# Recognition of the arginine repressor by a helical minibinder

The target was the arginine repressor, a bacterial regulator of arginine metabolism; the sequence used may represent one domain of it.

Target sequence: MSQDAALDGHILNIVQTEKIAEQIDLQNSLKVRGYTIPQATLSRRLKKLKIAKIGGTYQVVDYNVPNLPLVLNLQVSDYGLIVLHTHPGNANSLAFFIDRKFVSFSFQPIQNSGILGTIAGDDTVLLIVKSKEQLKHVIQLLYDEFPYLKK

Starting binder: SMSPEERREYRERQRAKQEADAELVAEGYRNFGGKYTEEDFEAIARAIAPPDEEEEFLRRLREIAEEIRRQ

Predicted starting complex, target first:
Amino acid sequence: MSQDAALDGHILNIVQTEKIAEQIDLQNSLKVRGYTIPQATLSRRLKKLKIAKIGGTYQVVDYNVPNLPLVLNLQVSDYGLIVLHTHPGNANSLAFFIDRKFVSFSFQPIQNSGILGTIAGDDTVLLIVKSKEQLKHVIQLLYDEFPYLKK
Amino acid sequence: SMSPEERREYRERQRAKQEADAELVAEGYRNFGGKYTEEDFEAIARAIAPPDEEEEFLRRLREIAEEIRRQ
């Protein structure tokens, strides 16, 4: 593996497993992994890797935004199951995104999201909510993330 | 094509995933007072199980629900 590929792999791993608010935090995490690099170098790598700051943290983004799994609709059962429908084959990507951002089992999750976990089929993602008291909060988080679902 | 060992490992990973999903469903069911409907269980089974295993997984979900209700 080339030195650039190894560095890029660590950058991708860090931003996908840690909440990175500032480039200095990313530099520090890289230093722990044995990489000391100038900020200008890091900035160029982030641009190459399509990593941008979204909602206060650095994330891998697809600048062809239509490639994110489109959530076709959101349904909520009477007892708190949340059902997200996707085009066939997109459920795993959507579940991965939700796991990394909101699920407490994920590395450095958002505290008190209310999402216990996700289950992905082929065109369906189920969200298990931690409690009935948190259901409205979870639904609001989903509308904030996928504003096109608001009618 | 997969070797017999690779096929065994694949099946073990799929079974492990189904068990993890069932445990997550059990936690959600418990946290909502054991009140998921039959429609909810059918949606869960359709989402997680392969088509030829949906009915078996649905039976497992019903068994989990019954066990939780006895607690």

The site lay mainly on β-strands, where target Leu81, Leu116, Ile119, Leu126 and Ile128 offered a nonpolar surface, accompanied by the more polar Ser77, Tyr79, Lys130, Ser131 and Lys132. The 71-residue binder met it with its first two helices and the loop between them. All mutations were in the binder, and every residue numbered above 71 belongs to the target.

The structures and outcomes described here were all computed, and none was measured. Each variant was built from, and compared with, the best design so far, called the incumbent.

## 1. Asp21Ser

Relative to the starting design, Asp21Ser left the predicted association essentially unaltered and was not retained. Aspartate and serine both rested against target Ile119 from helix 1, suggesting that this contact did not require a negative charge.

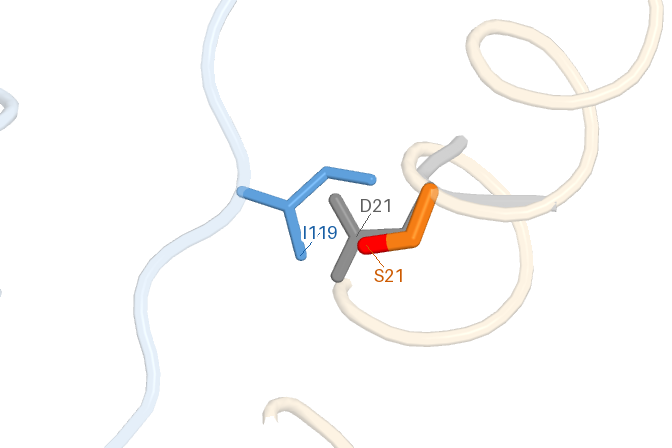
Asp21Ser beside target Ile119, with the old side chain in gray, the new one in orange and the target in blue. Dashes in these pictures mark polar contacts in a single prediction; only those that persist from model to model count as bonds in the text.

## 2. Leu24Arg/Glu27Arg/Asp40Glu

The affinity of Leu24Arg/Glu27Arg/Asp40Glu was estimated to be far below the incumbent's, and no reliable binding geometry emerged. In helix 1, Leu24 had covered target Leu116 through Ile119 as well as Ile128, while Glu27 touched Leu116. In helix 2, Asp40 had hydrogen-bonded to target Ser77. Placing arginine on a nonpolar patch was plausibly costly, although the three effects could not be separated.

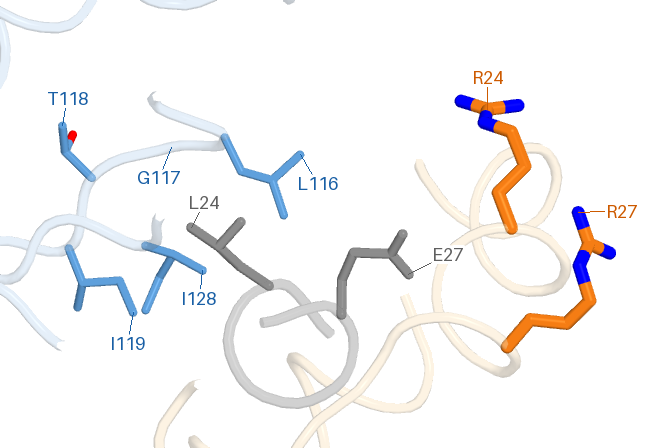
Leu24Arg and Glu27Arg, superimposed on the incumbent's pose, with target Leu116 through Ile119 and Ile128.

## 3. Phe32Glu/Thr37Ile/Ala47Tyr

With Phe32Glu/Thr37Ile/Ala47Tyr, the binder was predicted to bind much less tightly, and its placement became uncertain. Phe32 of helix 1 had lain among target Tyr79, Gly80, Val129, Ser131 and Lys132, and loop residue Thr37 against Tyr79. Ala47 of helix 2 had shared a main-chain hydrogen bond with target Gly121. A buried charge at 32 or crowding at 47 could have contributed.

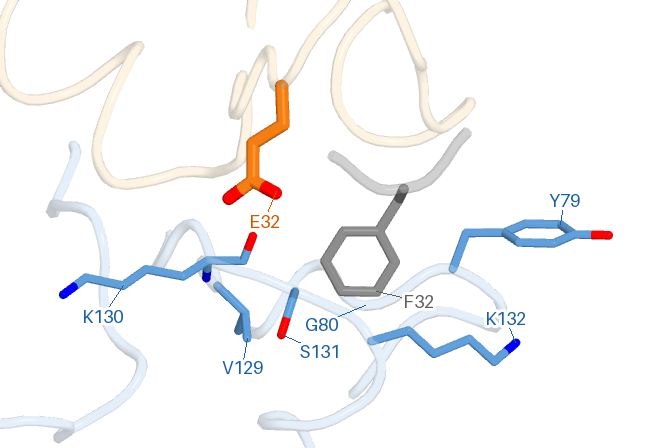
Phe32Glu, overlaid on the incumbent's pose, with target Tyr79, Gly80 and Val129 through Lys132.

## 4. Asn31His

Asn31His left the design a weaker binder in the prediction. Histidine still touched target Lys130 from helix 1, but lacked the asparagine's hydrogen bond to that residue's backbone. The bond from binder Asp40 to target Ser77 also disappeared. The ring apparently could not reproduce the bonding geometry of the amide.

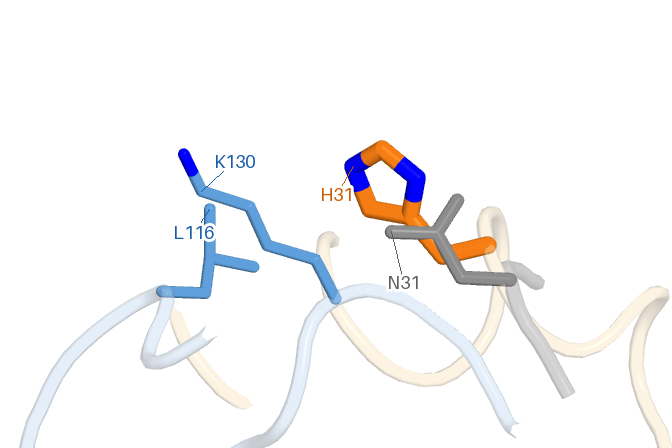
Asn31His with target Leu116 and Lys130.

## 5. Asp21Ile/Glu27Tyr/Ile48Phe

The computed affinity conferred by Asp21Ile/Glu27Tyr/Ile48Phe trailed the incumbent's by a wide margin. Asp21 and, from helix 2, Ile48 had both contacted target Ile119, while Glu27 met Leu116. The larger replacements may have crowded these close contacts despite their greater hydrophobicity, but the complex was too uncertain to show this.

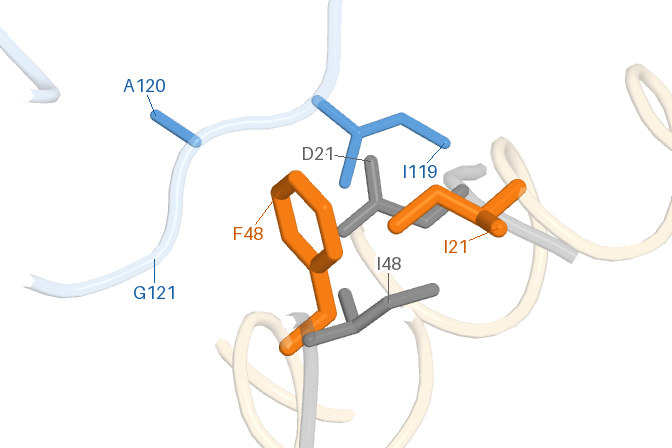
Ile48Phe and Asp21Ile, placed on the incumbent's pose, with target Ile119, Ala120 and Gly121.

## 6. Ile44Thr/Ala47Ser/Ile48Leu

Relative to the incumbent, Ile44Thr/Ala47Ser/Ile48Leu greatly weakened the modelled association and left its geometry unresolved. Along helix 2, Ile44 had contacted target Leu81 and Leu126, Ala47 had met Thr124 and Leu126, and Ile48 had met Ile119. Two new hydroxyl groups and a shifted branch point probably suited this largely nonpolar surface poorly.

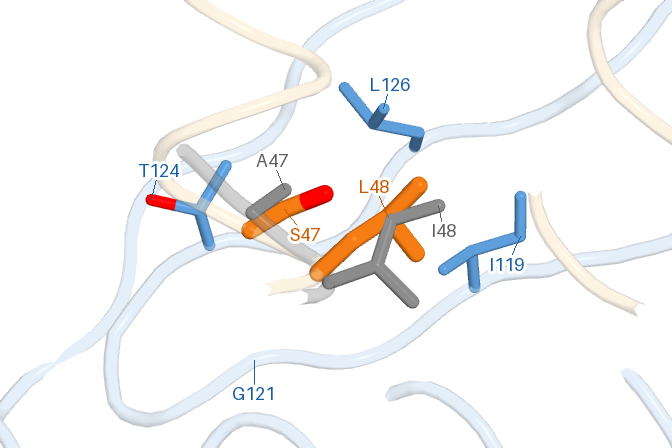
Ala47Ser and Ile48Leu with target Ile119, Gly121, Thr124 and Leu126.

## 7. Tyr36Ile

The Tyr36Ile variant's affinity was estimated to be lower than the incumbent's. The loop tyrosine had only grazed target Tyr79 and Ile128, and isoleucine kept just the light contact with Tyr79. The hydrogen bond between binder Ala47 and target Gly121 was also lost, so the ring may have helped position the helices.

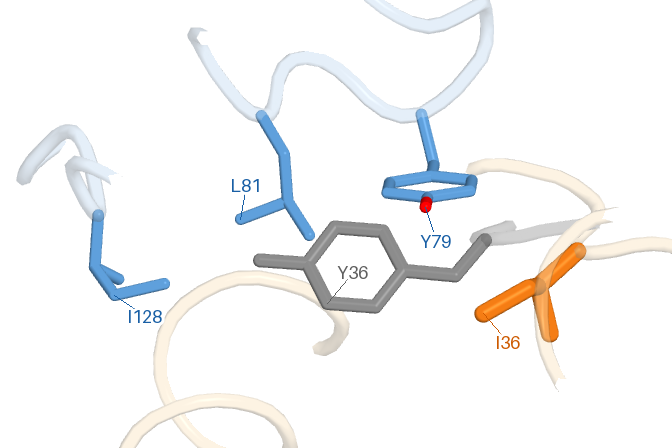
Tyr36Ile with target Tyr79, Leu81 and Ile128.

## 8. Leu24Ser/Val25Ile/Phe32Tyr

With Leu24Ser/Val25Ile/Phe32Tyr, the binder was expected to bind far less tightly, and it could not be placed reliably. Leu24 and Phe32 had made broad contacts from helix 1, whereas Val25 had only brushed target Ile119. Serine removed nonpolar bulk from the patch around target Ile119, and tyrosine added a hydroxyl where Phe32 had met Gly80 and Val129. Either could have been harmful.

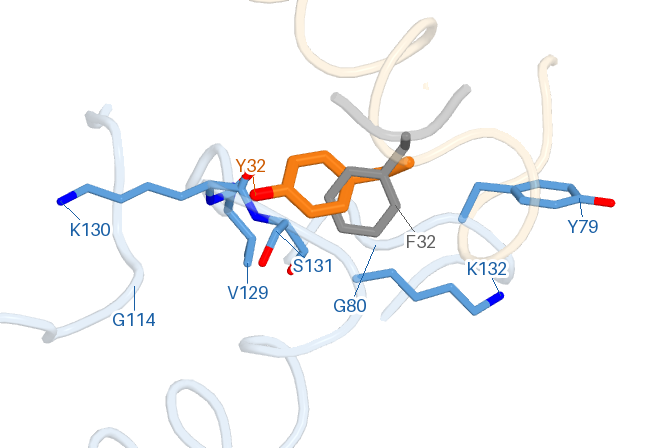
Phe32Tyr, superimposed on the incumbent's pose, with target Tyr79, Gly80 and Val129 through Lys132.

## 9. Leu24Asn

Leu24Asn made the design a much weaker predicted binder, with no dependable bound arrangement. Asparagine is near leucine in size, but its amide is costly to remove from water without hydrogen-bonding partners. This single mutation suggested that the target patch formed by Leu116 through Ile119 and Ile128 needed nonpolar cover.

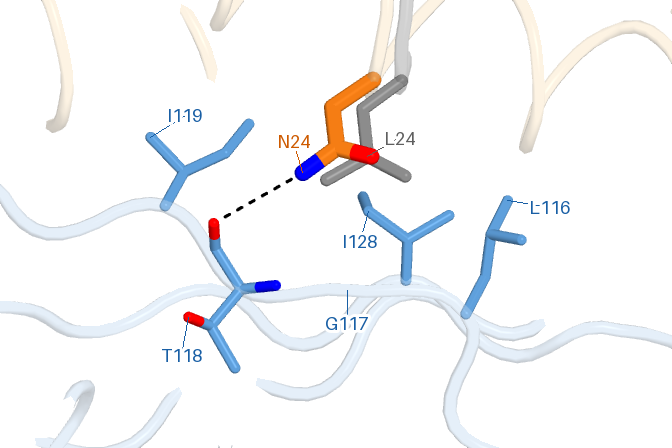
Leu24Asn with target Leu116 through Ile119 and Ile128.

## 10. Ile48Leu

The predicted affinity conferred by Ile48Leu fell short of the incumbent's. Isoleucine had rested on target Ile119, but the leucine's contacts could not be established with confidence. Because the two are isomers of similar hydrophobicity, side-chain shape probably mattered here.

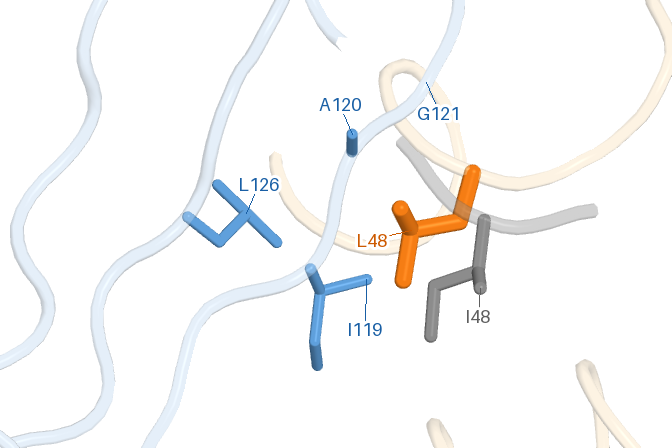
Ile48Leu with target Ile119, Ala120, Gly121 and Leu126.

## 11. Arg46Lys

Relative to the incumbent, still the starting design, Arg46Lys strengthened the predicted association and was carried forward. Neither residue made a persistent target contact from this helix 2 position, and the main-chain hydrogen bond between binder Ala47 and target Gly121 was lost. The contacts did not explain the gain.

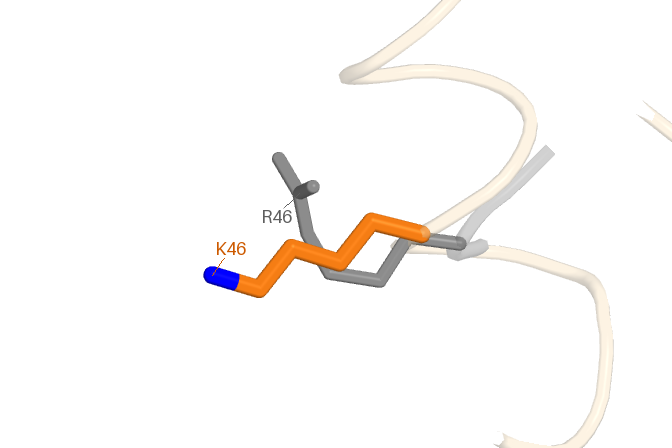
Arg46Lys, with no target residue near enough to be drawn.

## 12. Met2Leu

The Met2Leu variant's affinity was estimated to be close to that of the Arg46Lys incumbent, which stayed in place. Neither side chain steadily engaged the target from the N-terminal loop. A hydrogen bond from binder Lys17 to the backbone of target Ala120 disappeared without evident cost.

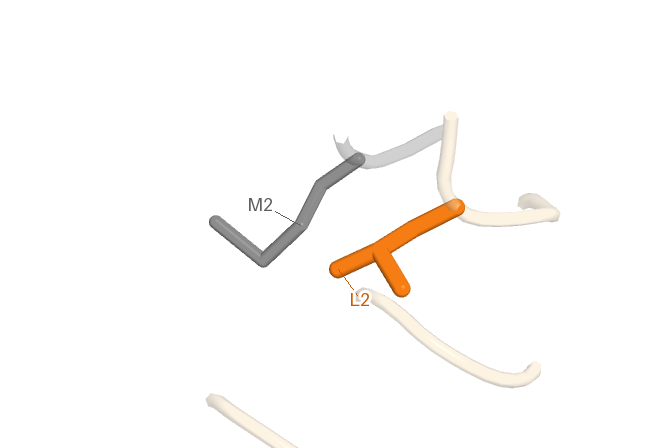
Met2Leu, with no target residue within drawing range.

## 13. Phe32Met/Thr37Ser/Ala43Ile

With Phe32Met/Thr37Ser/Ala43Ile, the binder was predicted to bind more tightly, and all three mutations joined Arg46Lys in the new incumbent. Met32 kept contact with target Ser131 and Lys132 but gave up Tyr79, Gly80 and Val129. Ser37 touched target Tyr79, as threonine had.

In helix 2, Ile43 reached target Leu81, where alanine had made no lasting contact. This added nonpolar packing was a plausible source of the gain, but no variant isolated it.

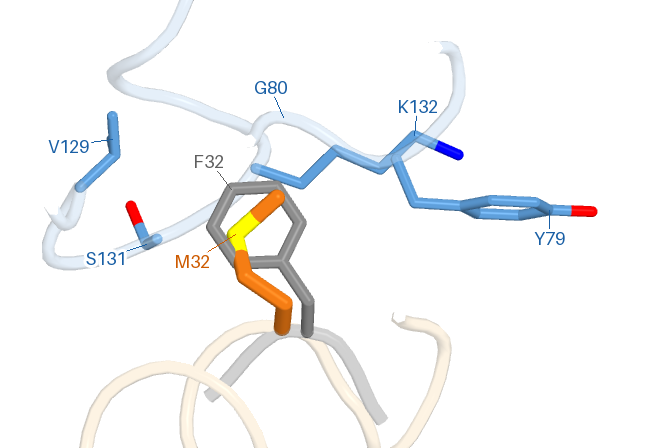
Phe32Met with target Tyr79, Gly80, Val129, Ser131 and Lys132.

## 14. Leu24Phe/Ser37Val/Ile44Thr

Leu24Phe/Ser37Val/Ile44Thr left a far weaker binder by computation, with no trustworthy orientation on the target. Phenylalanine may have been too bulky for the leucine's place beside target Ile119 and Ile128. Valine removed a hydroxyl next to target Tyr79, while threonine introduced one where Ile44 had met Leu81 and Leu126. Their separate costs remained unknown.

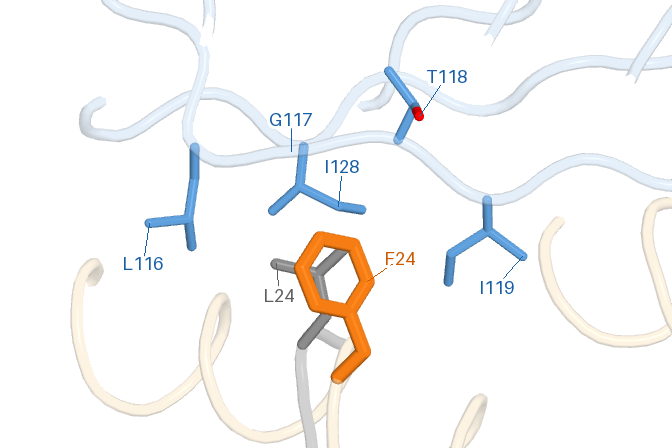
Leu24Phe with target Leu116 through Ile119 and Ile128.

## 15. Lys35Glu/Asp40Glu/Ile43Leu

The modelled affinity conferred by Lys35Glu/Asp40Glu/Ile43Leu trailed the incumbent's. In the loop, Glu35 kept the contact with target Tyr79 and added a salt bridge to Lys132. Glu40 preserved the Ser77 hydrogen bond and the Leu81 contact, while gaining packing against Ser77 and Tyr79 and a bond to the Tyr79 backbone. Leu43 still met target Leu81.

These richer contacts did not account for the decline. The new polar interactions may have failed to repay the cost of desolvating and ordering flexible side chains.

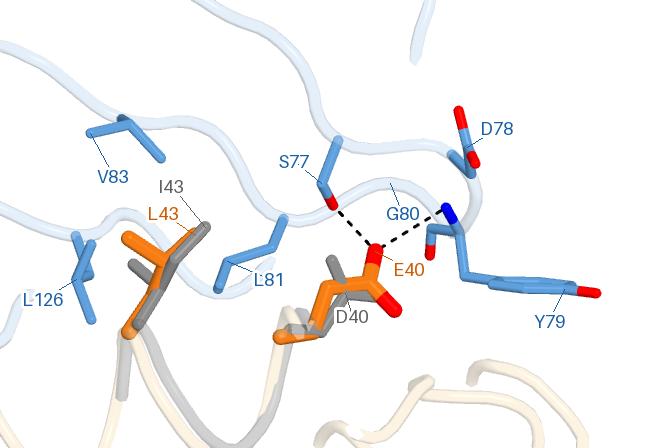
Asp40Glu and Ile43Leu with target Ser77 through Leu81, Val83 and Leu126.

## 16. Asp21Asn/Lys35Tyr/Asp40Asn

Relative to the incumbent, Asp21Asn/Lys35Tyr/Asp40Asn sharply weakened the predicted association. Positions 21 and 35 still touched target Ile119 and Tyr79, respectively. Asn40 retained the interactions with target Ser77 and Leu81 and added a hydrogen bond to the Asp78 backbone. The contacts offered no explanation, although the removal of two carboxylates may have mattered.

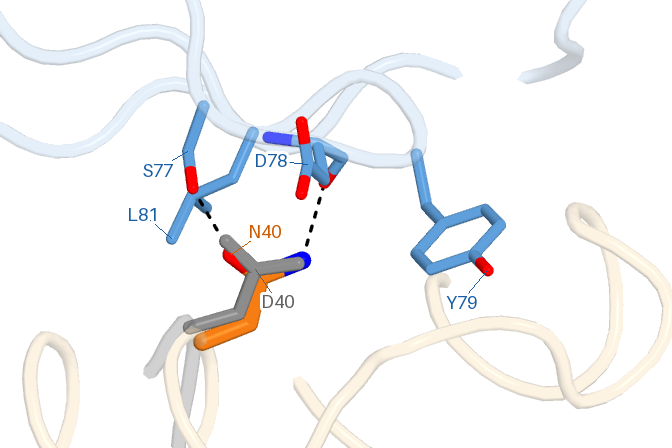
Asp40Asn with target Ser77, Asp78, Tyr79 and Leu81.

## 17. Leu24Val/Ser37Asp/Ile44Met

The affinity of Leu24Val/Ser37Asp/Ile44Met was estimated to be much lower than the incumbent's. The shorter Val24 reached target Ile119 and Ile128 but lost Leu116, Gly117 and Thr118. Asp37 stayed against target Tyr79 and Met44 against Leu81 and Leu126, while binder Ala47 gained contact with Thr124. Reduced coverage at position 24 was the most visible defect, though not necessarily the only one.

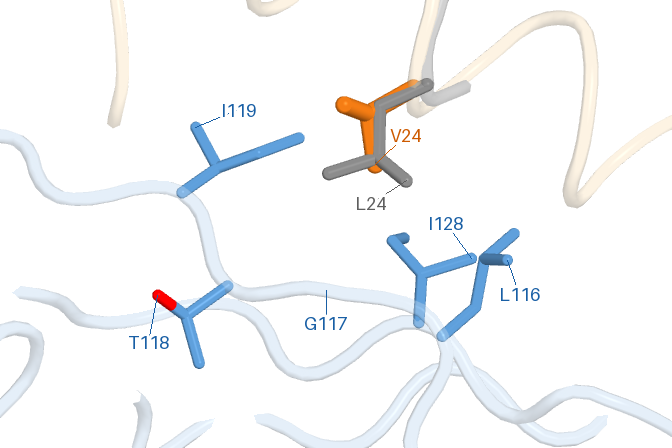
Leu24Val with target Leu116 through Ile119 and Ile128.

## 18. Ala65Gly

With Ala65Gly, the binder was expected to bind less tightly. This helix 3 position had no stable target contact before or after, yet binder Met32 lost touch with target Ser131. Glycine generally destabilizes helices, so a looser scaffold may have affected the interface indirectly.

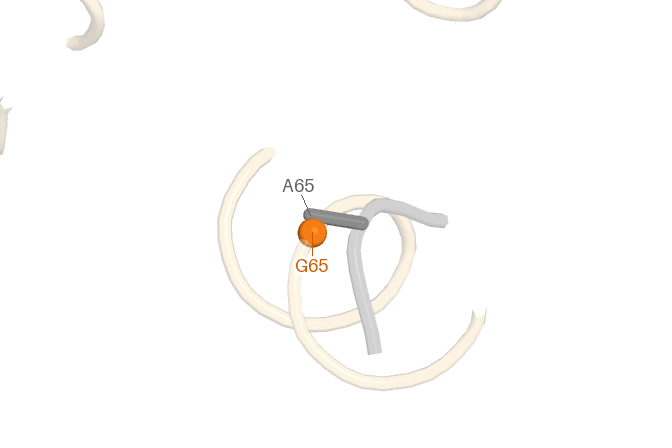
Ala65Gly, with no target residue close enough to appear.

## 19. Glu27Met/Lys35Gly/Ala47Lys

Glu27Met/Lys35Gly/Ala47Lys left the design a far weaker predicted binder, whose position on the target was uncertain. The original residues had contacted target Leu116, Tyr79 and Leu126, respectively. A long, charged lysine may have fitted poorly in the alanine's place, and glycine may have loosened the loop, but none of the mutations was tested alone.

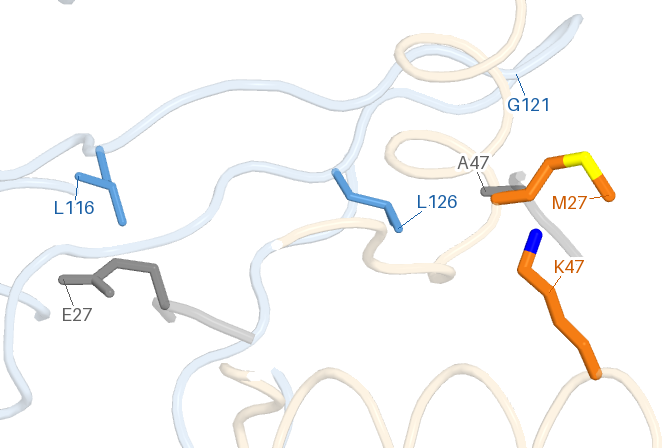
Ala47Lys and Glu27Met, overlaid on the incumbent's pose, with target Leu116, Gly121 and Leu126.

## The final design and the target's preferences

The best design was variant 13, carrying Phe32Met/Thr37Ser/Ala43Ile/Arg46Lys. Its predicted binding was far better than that of the starting design, and its interface was modelled with confidence.

Final binder: SMSPEERREYRERQRAKQEADAELVAEGYRNMGGKYSEEDFEIIAKAIAPPDEEEEFLRRLREIAEEIRRQ

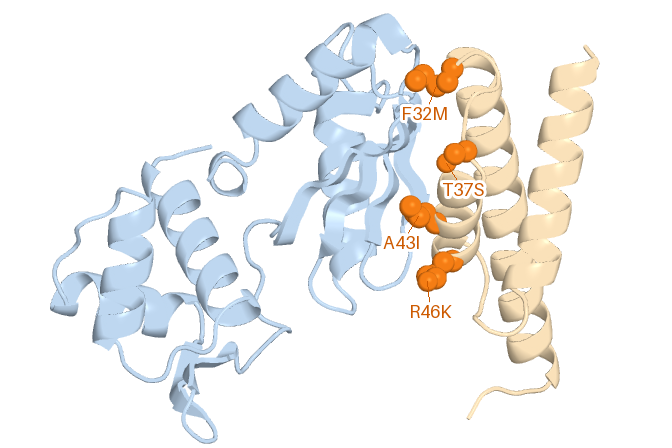
The final complex, with the target in pale blue, the binder in pale orange and the side chains that differ from the start as orange spheres.

The predictions favored closely fitted aliphatic side chains over the target's strands. Leucine suited binder position 24, covering target Leu116 through Ile119 and Ile128. Isoleucines suited position 43 against Leu81, position 44 against Leu81 and Leu126, and position 48 against Ile119, with a small alanine at 47 beside Leu126. Single mutations supported the choices at 24 and 48, whereas the others rested on combined changes.

Around this core, the favored design kept Asn31 bonded to the backbone of target Lys130 and Asp40 bonded to target Ser77. It placed Met32 against target Ser131 and Lys132, and the Lys35–Tyr36–Ser37 loop beside target Tyr79. Position 21 tolerated serine. Away from the interface, lysine was preferred to arginine at 46, and alanine to glycine at 65.

The predictions argued against polarity at 24, altered branching at 48 and histidine at 31. Less directly, they disfavored resizing Leu24, replacing Asp40, or putting threonine at 44 or a bulky residue at 47. Extra hydrogen bonds and a salt bridge did not ensure better computed affinity, so such additions are best weighed after the shape of the nonpolar core has been preserved.